# Design review: a minibinder against LptA from Halothiobacillus

The target is the lipopolysaccharide export system protein LptA from Halothiobacillus.

Target sequence: MIQNPFHTPALQEYPTSRTGTSLIALTLAALALASPNAFAAKADRSKPIEVSANEKITDYKNGTSVYTGQVVIDQGSLHATGDKATLYVKNGQLVRAELDGKPATFQELDEKNQLVKGSATHATYLATEQKIVLTGNAQLNRQGDRLAAQRITYNMKDEVVQAGGPDNGGRVHVTIQPRNKKENPSSTDDTPSGNTSTQSVKP

Starting minibinder: DPSLLIIRVPSKSRVRILDDDGNLLMIIEIDTDDDDPFDVYIYDDDDDDDDPIRVEVFDADGNLIKAVEID

Co-folded model of the target and the binder:
């Protein structure tokens, strides 16, 4: 007799099984994968969405869920925080997510595996377009380079960022950080004994 | 010393920011609700002036209309 640990999460309350599994159904799934742009989407979008909040109200008739209080959203490398989130789901798929906060924040790894951070009063994730729209004191940071505007649209599929907004004369601010070309770390490979003769003497 | 560039760009324009090796650092599309010119504030670090950045502005038709270096 073989012993197996059966600690499986029981997510299924009433099993509904359909007889008649067919190879034709597998062929149809293969046709759905014929889209040639599949590797433009990083794995984040296909990962499960995990939401933590103090309260959740779901209107399953309209496919919306409203989360309030210390909201945290995780999906792959995407990590977002805010005070209130509204998720729109259609046919079991996330279509749009709205996040409000003081500020609402997000961070993710882009297609070059580089850290991107953003903040705004409002953030809208357009899942089907793979875009994040930040509005209200919007800021975006990529590897230390910062963009600030009233509205920032970040396209997760490329490096183009849209910025602008209502009549705010001169309202796009960009800060470019120096590239870290650190090439000479102190190269001491044989440090047997530490000497701590440190003295701050100034002229 | 503050390294600040203020450039006025069309309400529909594209701003490209490059390092001194020509690597693209950022592309910003400006799209505002009216036709008024729009100001872009670009702050450079001021370690020294051996790391200039280049700013290129394209209009809505894709024509290069401005090119500026910041050191």
């Amino acid at each position: 007799m073989i012993q197996n640990p059966f600690h499986t999460p029981a997510l299924q309350e009433y099993p509904t099984s359909r007889t008649g599994t067919s190879l034709i159904a597998l062929t149809l799934a293969a046709l759905a994968l014929a889209s040639p742009n599949a590797f433009a989407a990083k794995a984040d979008r296909s990962k499960p969405i995990e939401v933590s909040a103090n309260e959740k109200i779901t209107d399953y008739k309209n496919g919306t869920s409203v989360y309030t209080g210390q909201v945290v959203i995780d999906q792959g490398s995407l990590h977002a925080t805010g005070d209130k989130a509204t998720l729109y789901v259609k046919n079991g798929q996330l279509v749009r997510a709205e996040l409000d906060g003081k500020p609402a924040t997000f961070q993710e790894l882009d297609e070059k595996n580089q850290l991107v951070k953003g903040s705004a009063t409002h953030a809208t994730y357009l899942a089907t377009e793979q875009k994040i729209v930040l509005t209200g004191n919007a800021q975006l940071n990529r590897q230390g380079d910062r963009l600030a505007a009233q509205r920032i649209t970040y396209n997760m599929k490329d490096e183009v960022v849209q910025a602008g907004g209502p009549d705010n004369g001169g309202r796009v601010h960009v800060t470019i950080q120096p590239r870290n070309k650190k090439e000479n770390p102190s190269s001491t490979d044989d440090t047997p004994s530490g000497n701590t003769s440190t003295q701050s003497v100034k002229p | 010393d503050p390294s600040l560039l203020i450039i006025r760009v069309p309400s529909k324009s594209r701003v490209r920011i490059l390092d001194d090796d020509g690597n693209l650092l950022m592309i910003i599309e400006i799209d505002t609700d009216d036709d008024d010119p729009f100001d872009v504030y670009i702050y450079d670090d001021d370690d020294d002036d051996d790391d200039p950045i280049r700013v290129e502005v394209f209009d809505a038709d894709g024509n290069l209309i401005k090119a500026v270096e910041i050191d």

Nothing here was measured: the structures are computed models, and each change in binding is read from a structure prediction model's interface score for that variant.

## Round 1: I to T at position 42

The substitution I to T at position 42 is likely neutral for binding the target, relative to the starting design, which stayed the incumbent. Position 42 lies in the binder's fourth strand, where isoleucine packed against the target's V174. Threonine is smaller and more polar, and it kept only a marginal contact with the target's I176. The modelled pose also shifted: binder residue M26 moved from V174 to the target's R142, and D31 came to rest against G165. These gains and losses may have offset each other, which would fit the flat result.

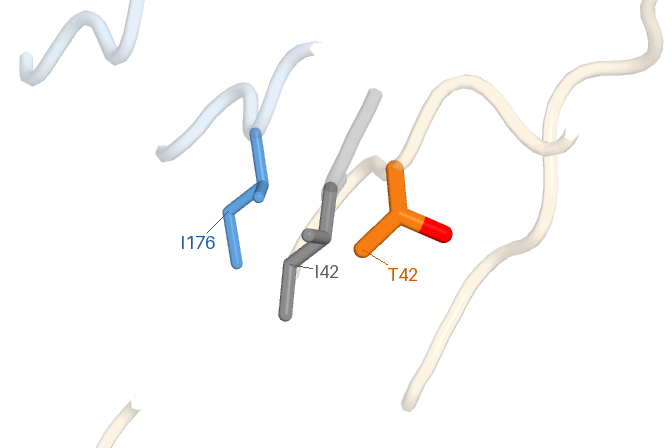
I to T at position 42, with the old side chain in gray, the new one in orange and the target's I176 in blue. Dashes in these pictures mark polar contacts in a single prediction; the description keeps to bonds found in a majority of the models.

## Round 2: L to F at position 25, D to E at position 34

Following L to F at position 25 and D to E at position 34, the complex with the target is predicted to be less stable, so the incumbent stayed. Leucine 25, in the third strand, had only loose contacts with the target's D145, I176 and R179. Aspartate 34 sits in a loop and had no lasting contact. The variant's interface was not modelled reliably enough to read new contacts. The bulk of phenylalanine may have been hard to place, but the two substitutions were not separated.

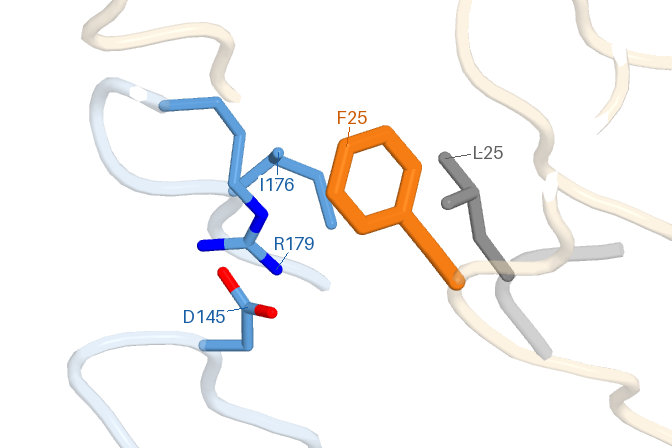
L to F at position 25, shown with the target's D145, I176 and R179.

## Round 3: D to R at position 45

Checked in silico, D to R at position 45 looks like a binder upgrade, and it became the incumbent. This loop residue follows the fourth strand. As aspartate it packed on the target's P178 and paired backbone to backbone with I176. Arginine kept both interactions and also packed on the target's T175 and Q177. The likely reason is length: arginine's long side chain can cover more surface than aspartate's short one. Elsewhere, a hydrogen bond to the target's Q162 passed from binder residue E29 to D31.

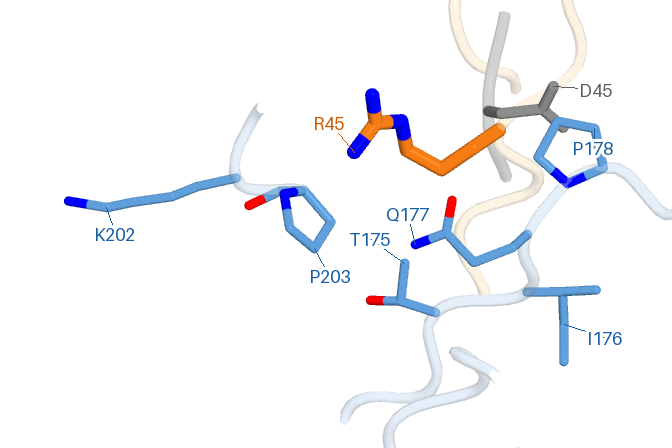
D to R at position 45, shown with the target's T175, I176, Q177, P178, K202 and P203.

## Round 4: I to W at position 27, E to Y at position 29

Our model estimated that I to W at position 27 together with E to Y at position 29 diminished binding, and the pair was dropped. Both positions are in the third strand. Isoleucine 27 had packed on the target's V160 and paired through its backbone with V161; tryptophan held neither contact. Tyrosine 29, by contrast, kept everything glutamate had: packing on V160 and Q162, and backbone pairing with V161 and A163. The contacts therefore point towards tryptophan's size as the problem, though neither change was tested alone.

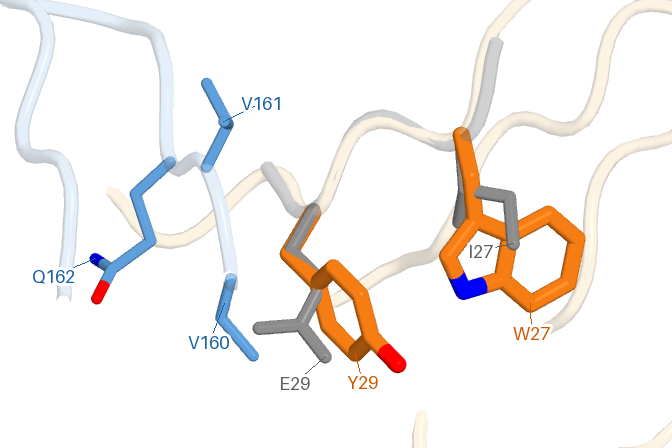
I to W at position 27 and E to Y at position 29, shown with the target's V160, V161 and Q162.

## Round 5: D to E at position 33, Y to L at position 41, D to L at position 49, D to E at position 51

This set of four is likely strongly detrimental to binding the target, relative to the incumbent, which was retained. In the incumbent, loop residue D33 packed on the target's P166. Y41, in the fourth strand, packed on R171 and H173 and paired through its backbone with V172 and V174. D49 and D51 had no steady contact. The variant's own contacts could not be read with confidence. Leucine cannot offer the polar, aromatic surface of tyrosine beside R171 and H173, which may have contributed, but the blame cannot be divided among four changes.

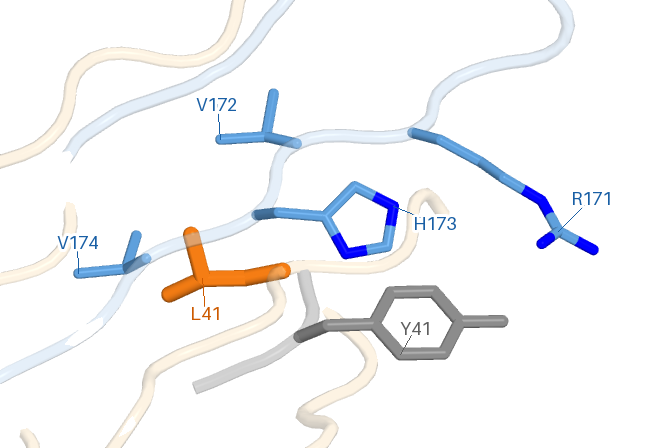
Y to L at position 41, shown with the target's R171, V172, H173 and V174.

## Round 6: D to L at position 19, D to S at position 39

Following D to L at position 19 and D to S at position 39, the complex with the target is predicted to be less stable, and the incumbent held. D19 sits in a loop away from the target. D39 is in the fourth strand, where its backbone paired with the target's V172. The new interface was not modelled dependably. Serine removes a negative charge close to the target's basic R171, a plausible cost, but the leucine at position 19 may also have played a part.

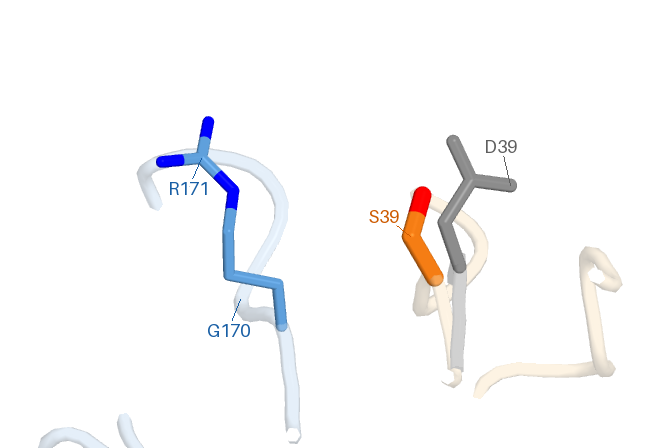
D to S at position 39, shown with the target's G170 and R171.

## Round 7: L to V at position 25

Checked in silico, L to V at position 25 looks like a wash, so the incumbent was unchanged. Leucine 25 had touched the target's I176 and R179 only lightly. Valine, also hydrophobic but shorter, packed on R179. One modest nonpolar contact replaced another, which probably explains why the prediction hardly moved.

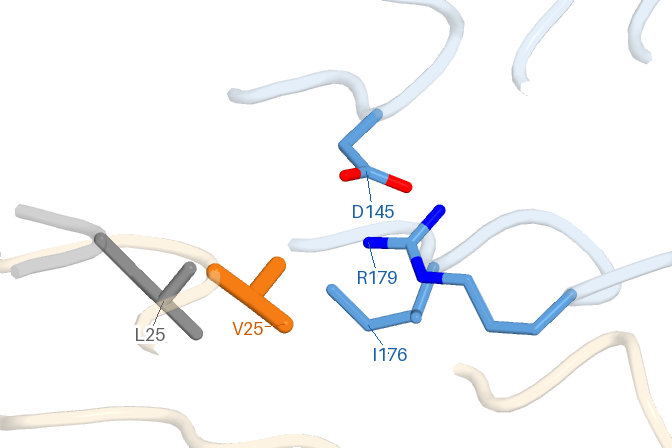
L to V at position 25, shown with the target's D145, I176 and R179.

## Round 8: I to L at positions 27 and 28, R to I at position 45, D to N at position 46

Our model estimated that these four substitutions together greatly diminished binding, and none was kept. I27 packed on the target's V160 and paired with V161, while I28 made light contacts around L147. R45 was the arginine adopted in round 3, covering T175, Q177 and P178, and D46 only brushed P178. No trustworthy interface was modelled for the variant. Isoleucine at position 45 gives up arginine's reach and charge, which may have hurt, but the combination hides each contribution.

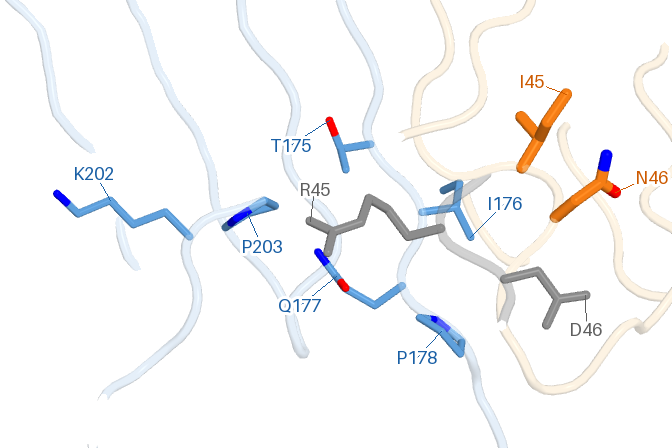
R to I at position 45 and D to N at position 46, shown with the target's T175, I176, Q177, P178, K202 and P203.

## Round 9: I to M at position 30, I to V at position 42

The pair I to M at position 30 and I to V at position 42 is likely beneficial for binding the target, relative to the incumbent, which it replaced. Methionine 30, in the third strand, kept isoleucine's light contacts with the target's A163 and V172. Valine 42, in the fourth, kept the light contact with V174. Several contacts elsewhere were lost, including F38 on R171 and D33 on P166. The contacts do not explain the gain, and the two changes were not separated.

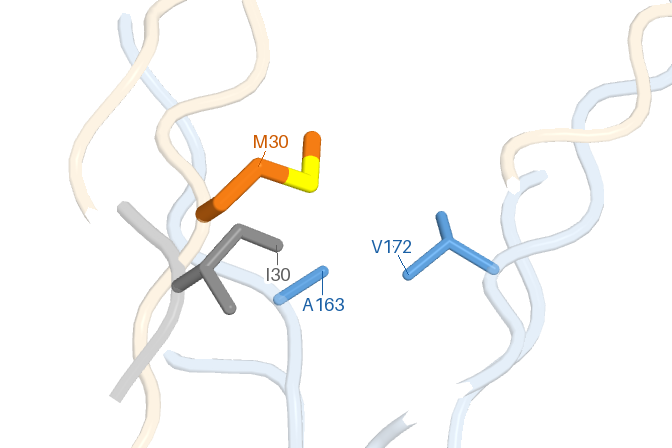
I to M at position 30, shown with the target's A163 and V172.

## Round 10: E to L at position 29, D to S at position 34, D to A at position 36, Y to E at position 43

Following these four substitutions, the complex with the target is predicted to be more stable, and the set was carried forward. Leucine 29 kept glutamate's packing on the target's Q162 and its backbone pairing with V161 and A163. Positions 34 and 36 had no steady contact before or after. Glutamate 43 kept tyrosine's backbone pairing with V174 and I176 but lost its side-chain contacts with H173 and T175. Removing three acidic residues may have eased repulsion within this very acidic binder, though the contacts cannot confirm it.

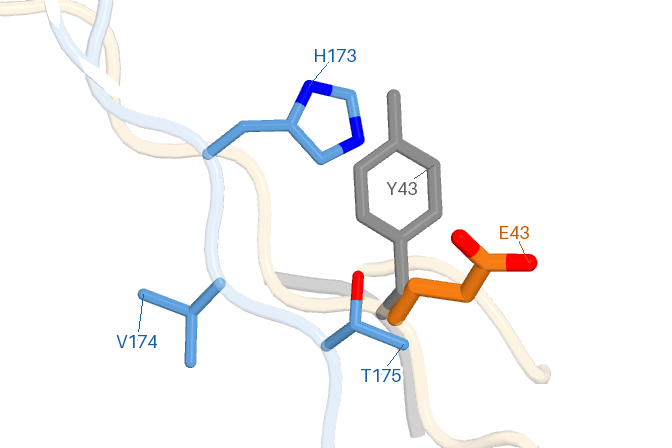
Y to E at position 43, shown with the target's H173, V174 and T175.

## Round 11: L to F at position 24, L to D at position 25, D to K at position 31, D to E at position 51

Checked in silico, this set of four looks like a severe binder downgrade, and the incumbent stayed. L24 and D51 had no steady contact, while L25 packed on the target's I176 and R179. D31, in the third strand, formed a salt bridge with the target's R151 and paired through its backbone with A163. The variant's interface could not be read reliably. Lysine at position 31 would set a positive charge against R151, a likely contributor, but not one isolated here.

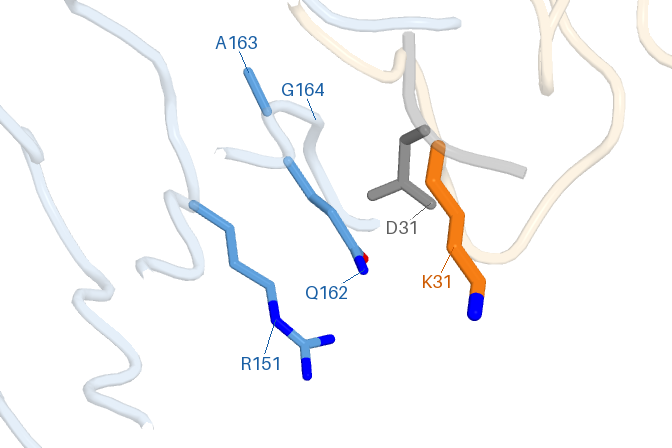
D to K at position 31, shown with the target's R151, Q162, A163 and G164.

## Round 12: Y to D at position 41, I to L at position 53

Our model estimated that Y to D at position 41 with I to L at position 53 boosted binding, and the pair became the incumbent. Tyrosine 41 had packed on the target's R171 and H173, with a hydrogen bond to R171. Aspartate lost those contacts, and its backbone pairing moved from V172 and V174 to V174 and I176. Leucine 53, in the fifth strand, still packed on I176. The pose shifted, bringing T32 against G164 and G170 and adding backbone pairing between D31 and G165. That new fit may account for the gain, but the pair was not split.

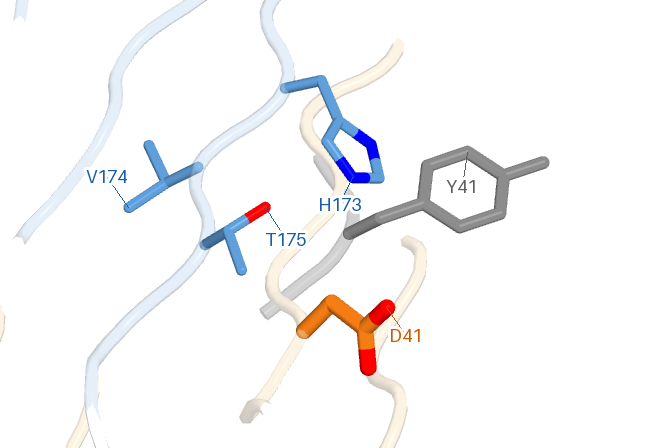
Y to D at position 41, shown with the target's H173, V174 and T175.

## Round 13: R to E at position 14, L to D at position 25

R to E at position 14 with L to D at position 25 is likely strongly detrimental to binding the target, relative to the incumbent, which remained. Arginine 14, in the second strand, had brushed the target's V160; glutamate reached nothing. Aspartate 25 gained a salt bridge with R179, where leucine had packed. Even so, the pose shifted and T32 lost its contacts with G164 and G170. The new salt bridge evidently did not make up for the other changes.

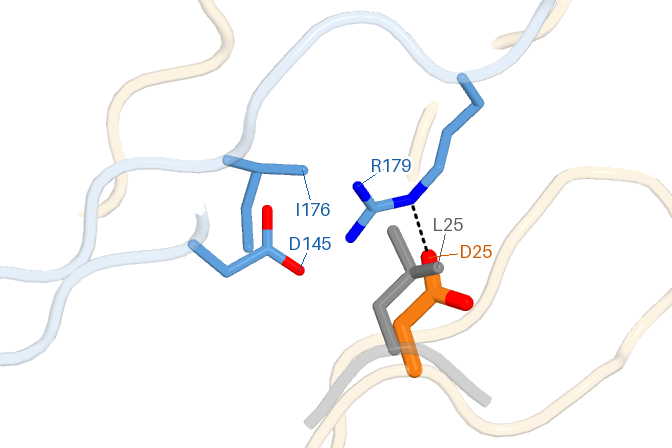
L to D at position 25, shown with the target's D145, I176 and R179.

## Round 14: P to W at position 37

Following P to W at position 37, the complex with the target is predicted to be equally stable, so the incumbent stayed. Proline 37, at the fourth strand, packed on the target's R171 and paired through its backbone with V172. Tryptophan did both as well. With the same contacts preserved, its extra aromatic surface seems to have added little.

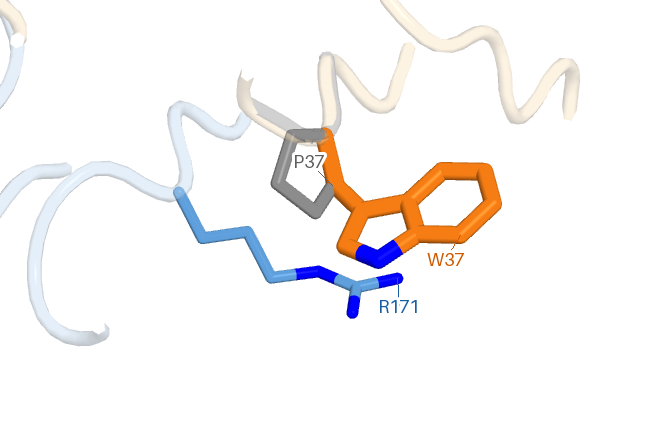
P to W at position 37, shown with the target's R171.

## Round 15: V to I at position 42

Checked in silico, V to I at position 42 looks like a large binder downgrade, and valine was retained. In the incumbent, valine 42 packed on the target's P178; isoleucine packed on V174 instead. The pose shifted, and M30 lost V172 while T32 lost G164 and G170. Isoleucine is only slightly larger, but it may no longer suit the arrangement adopted in round 12.

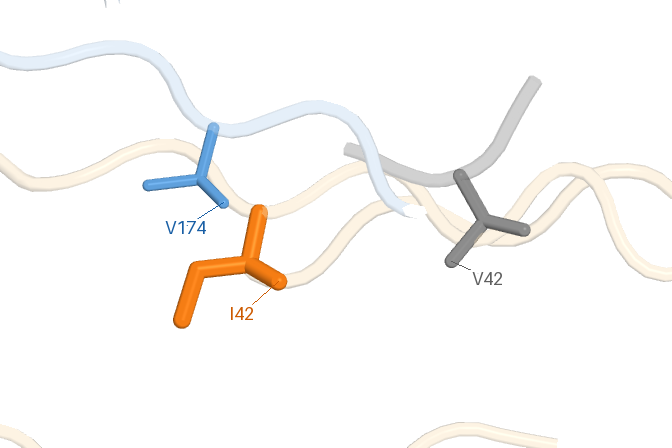
V to I at position 42, shown with the target's V174.

## Round 16: I to L at position 27

Our model estimated that I to L at position 27 did not change binding, and isoleucine was kept. Isoleucine packed on the target's V160 and paired through its backbone with V161. Leucine only grazed E159, V160 and V161. The two side chains are alike in size and greasiness, which may be why the looser contact cost so little.

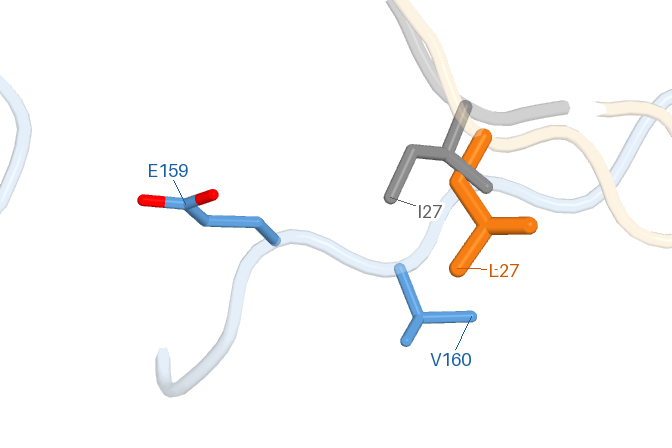
I to L at position 27, shown with the target's E159 and V160.

## The best design

The design adopted in round 12 finished as the best, and is predicted to bind far better than the starting one.

Final minibinder: DPSLLIIRVPSKSRVRILDDDGNLLMIILMDTDSDAPFDVDVEDRDDDDDDPLRVEVFDADGNLIKAVEID

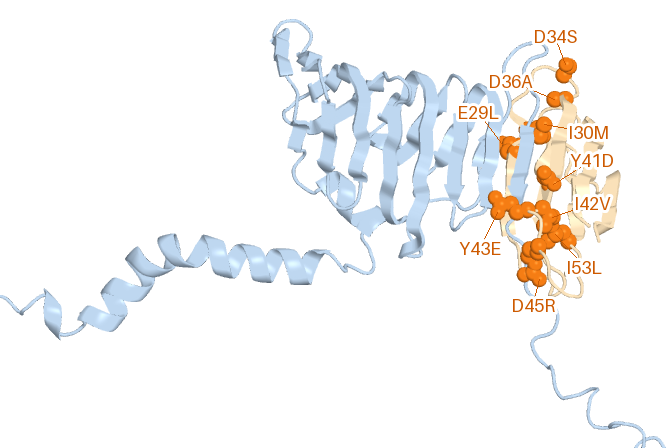
The whole final complex, with the target in pale blue, the binder in pale orange and the side chains that differ from the start as orange spheres.

## What this target wants from a binder

The predictions favor a binder whose third and fourth strands pair along the target's 161 to 165 and 172 to 176 stretches. Positions 27, 29, 31, 37, 39, 41 and 43 carry that backbone pairing in the final model.

Position 27 wants a medium aliphatic side chain: isoleucine and leucine scored alike, while tryptophan appeared only in a losing pair. Position 25 tolerates leucine or valine; phenylalanine and aspartate appeared only in losing combinations. Position 42 favors valine over isoleucine in the final pose, although threonine matched isoleucine in the original one.

The target's arginines make acidic partners attractive. In the final model, D31 bridges to R151, D39 to R171 and E43 to R146, so lysine at 31 or serine at 39 looks risky, though each was tested only in company. Acid is not welcome everywhere, as position 25 suggests. Arginine at position 45 helped when introduced alone, even though its side chain has no firm contact in the final model.

Above all, the predictions favor protecting the overall pose: a single new contact, even a salt bridge, did not guarantee a gain.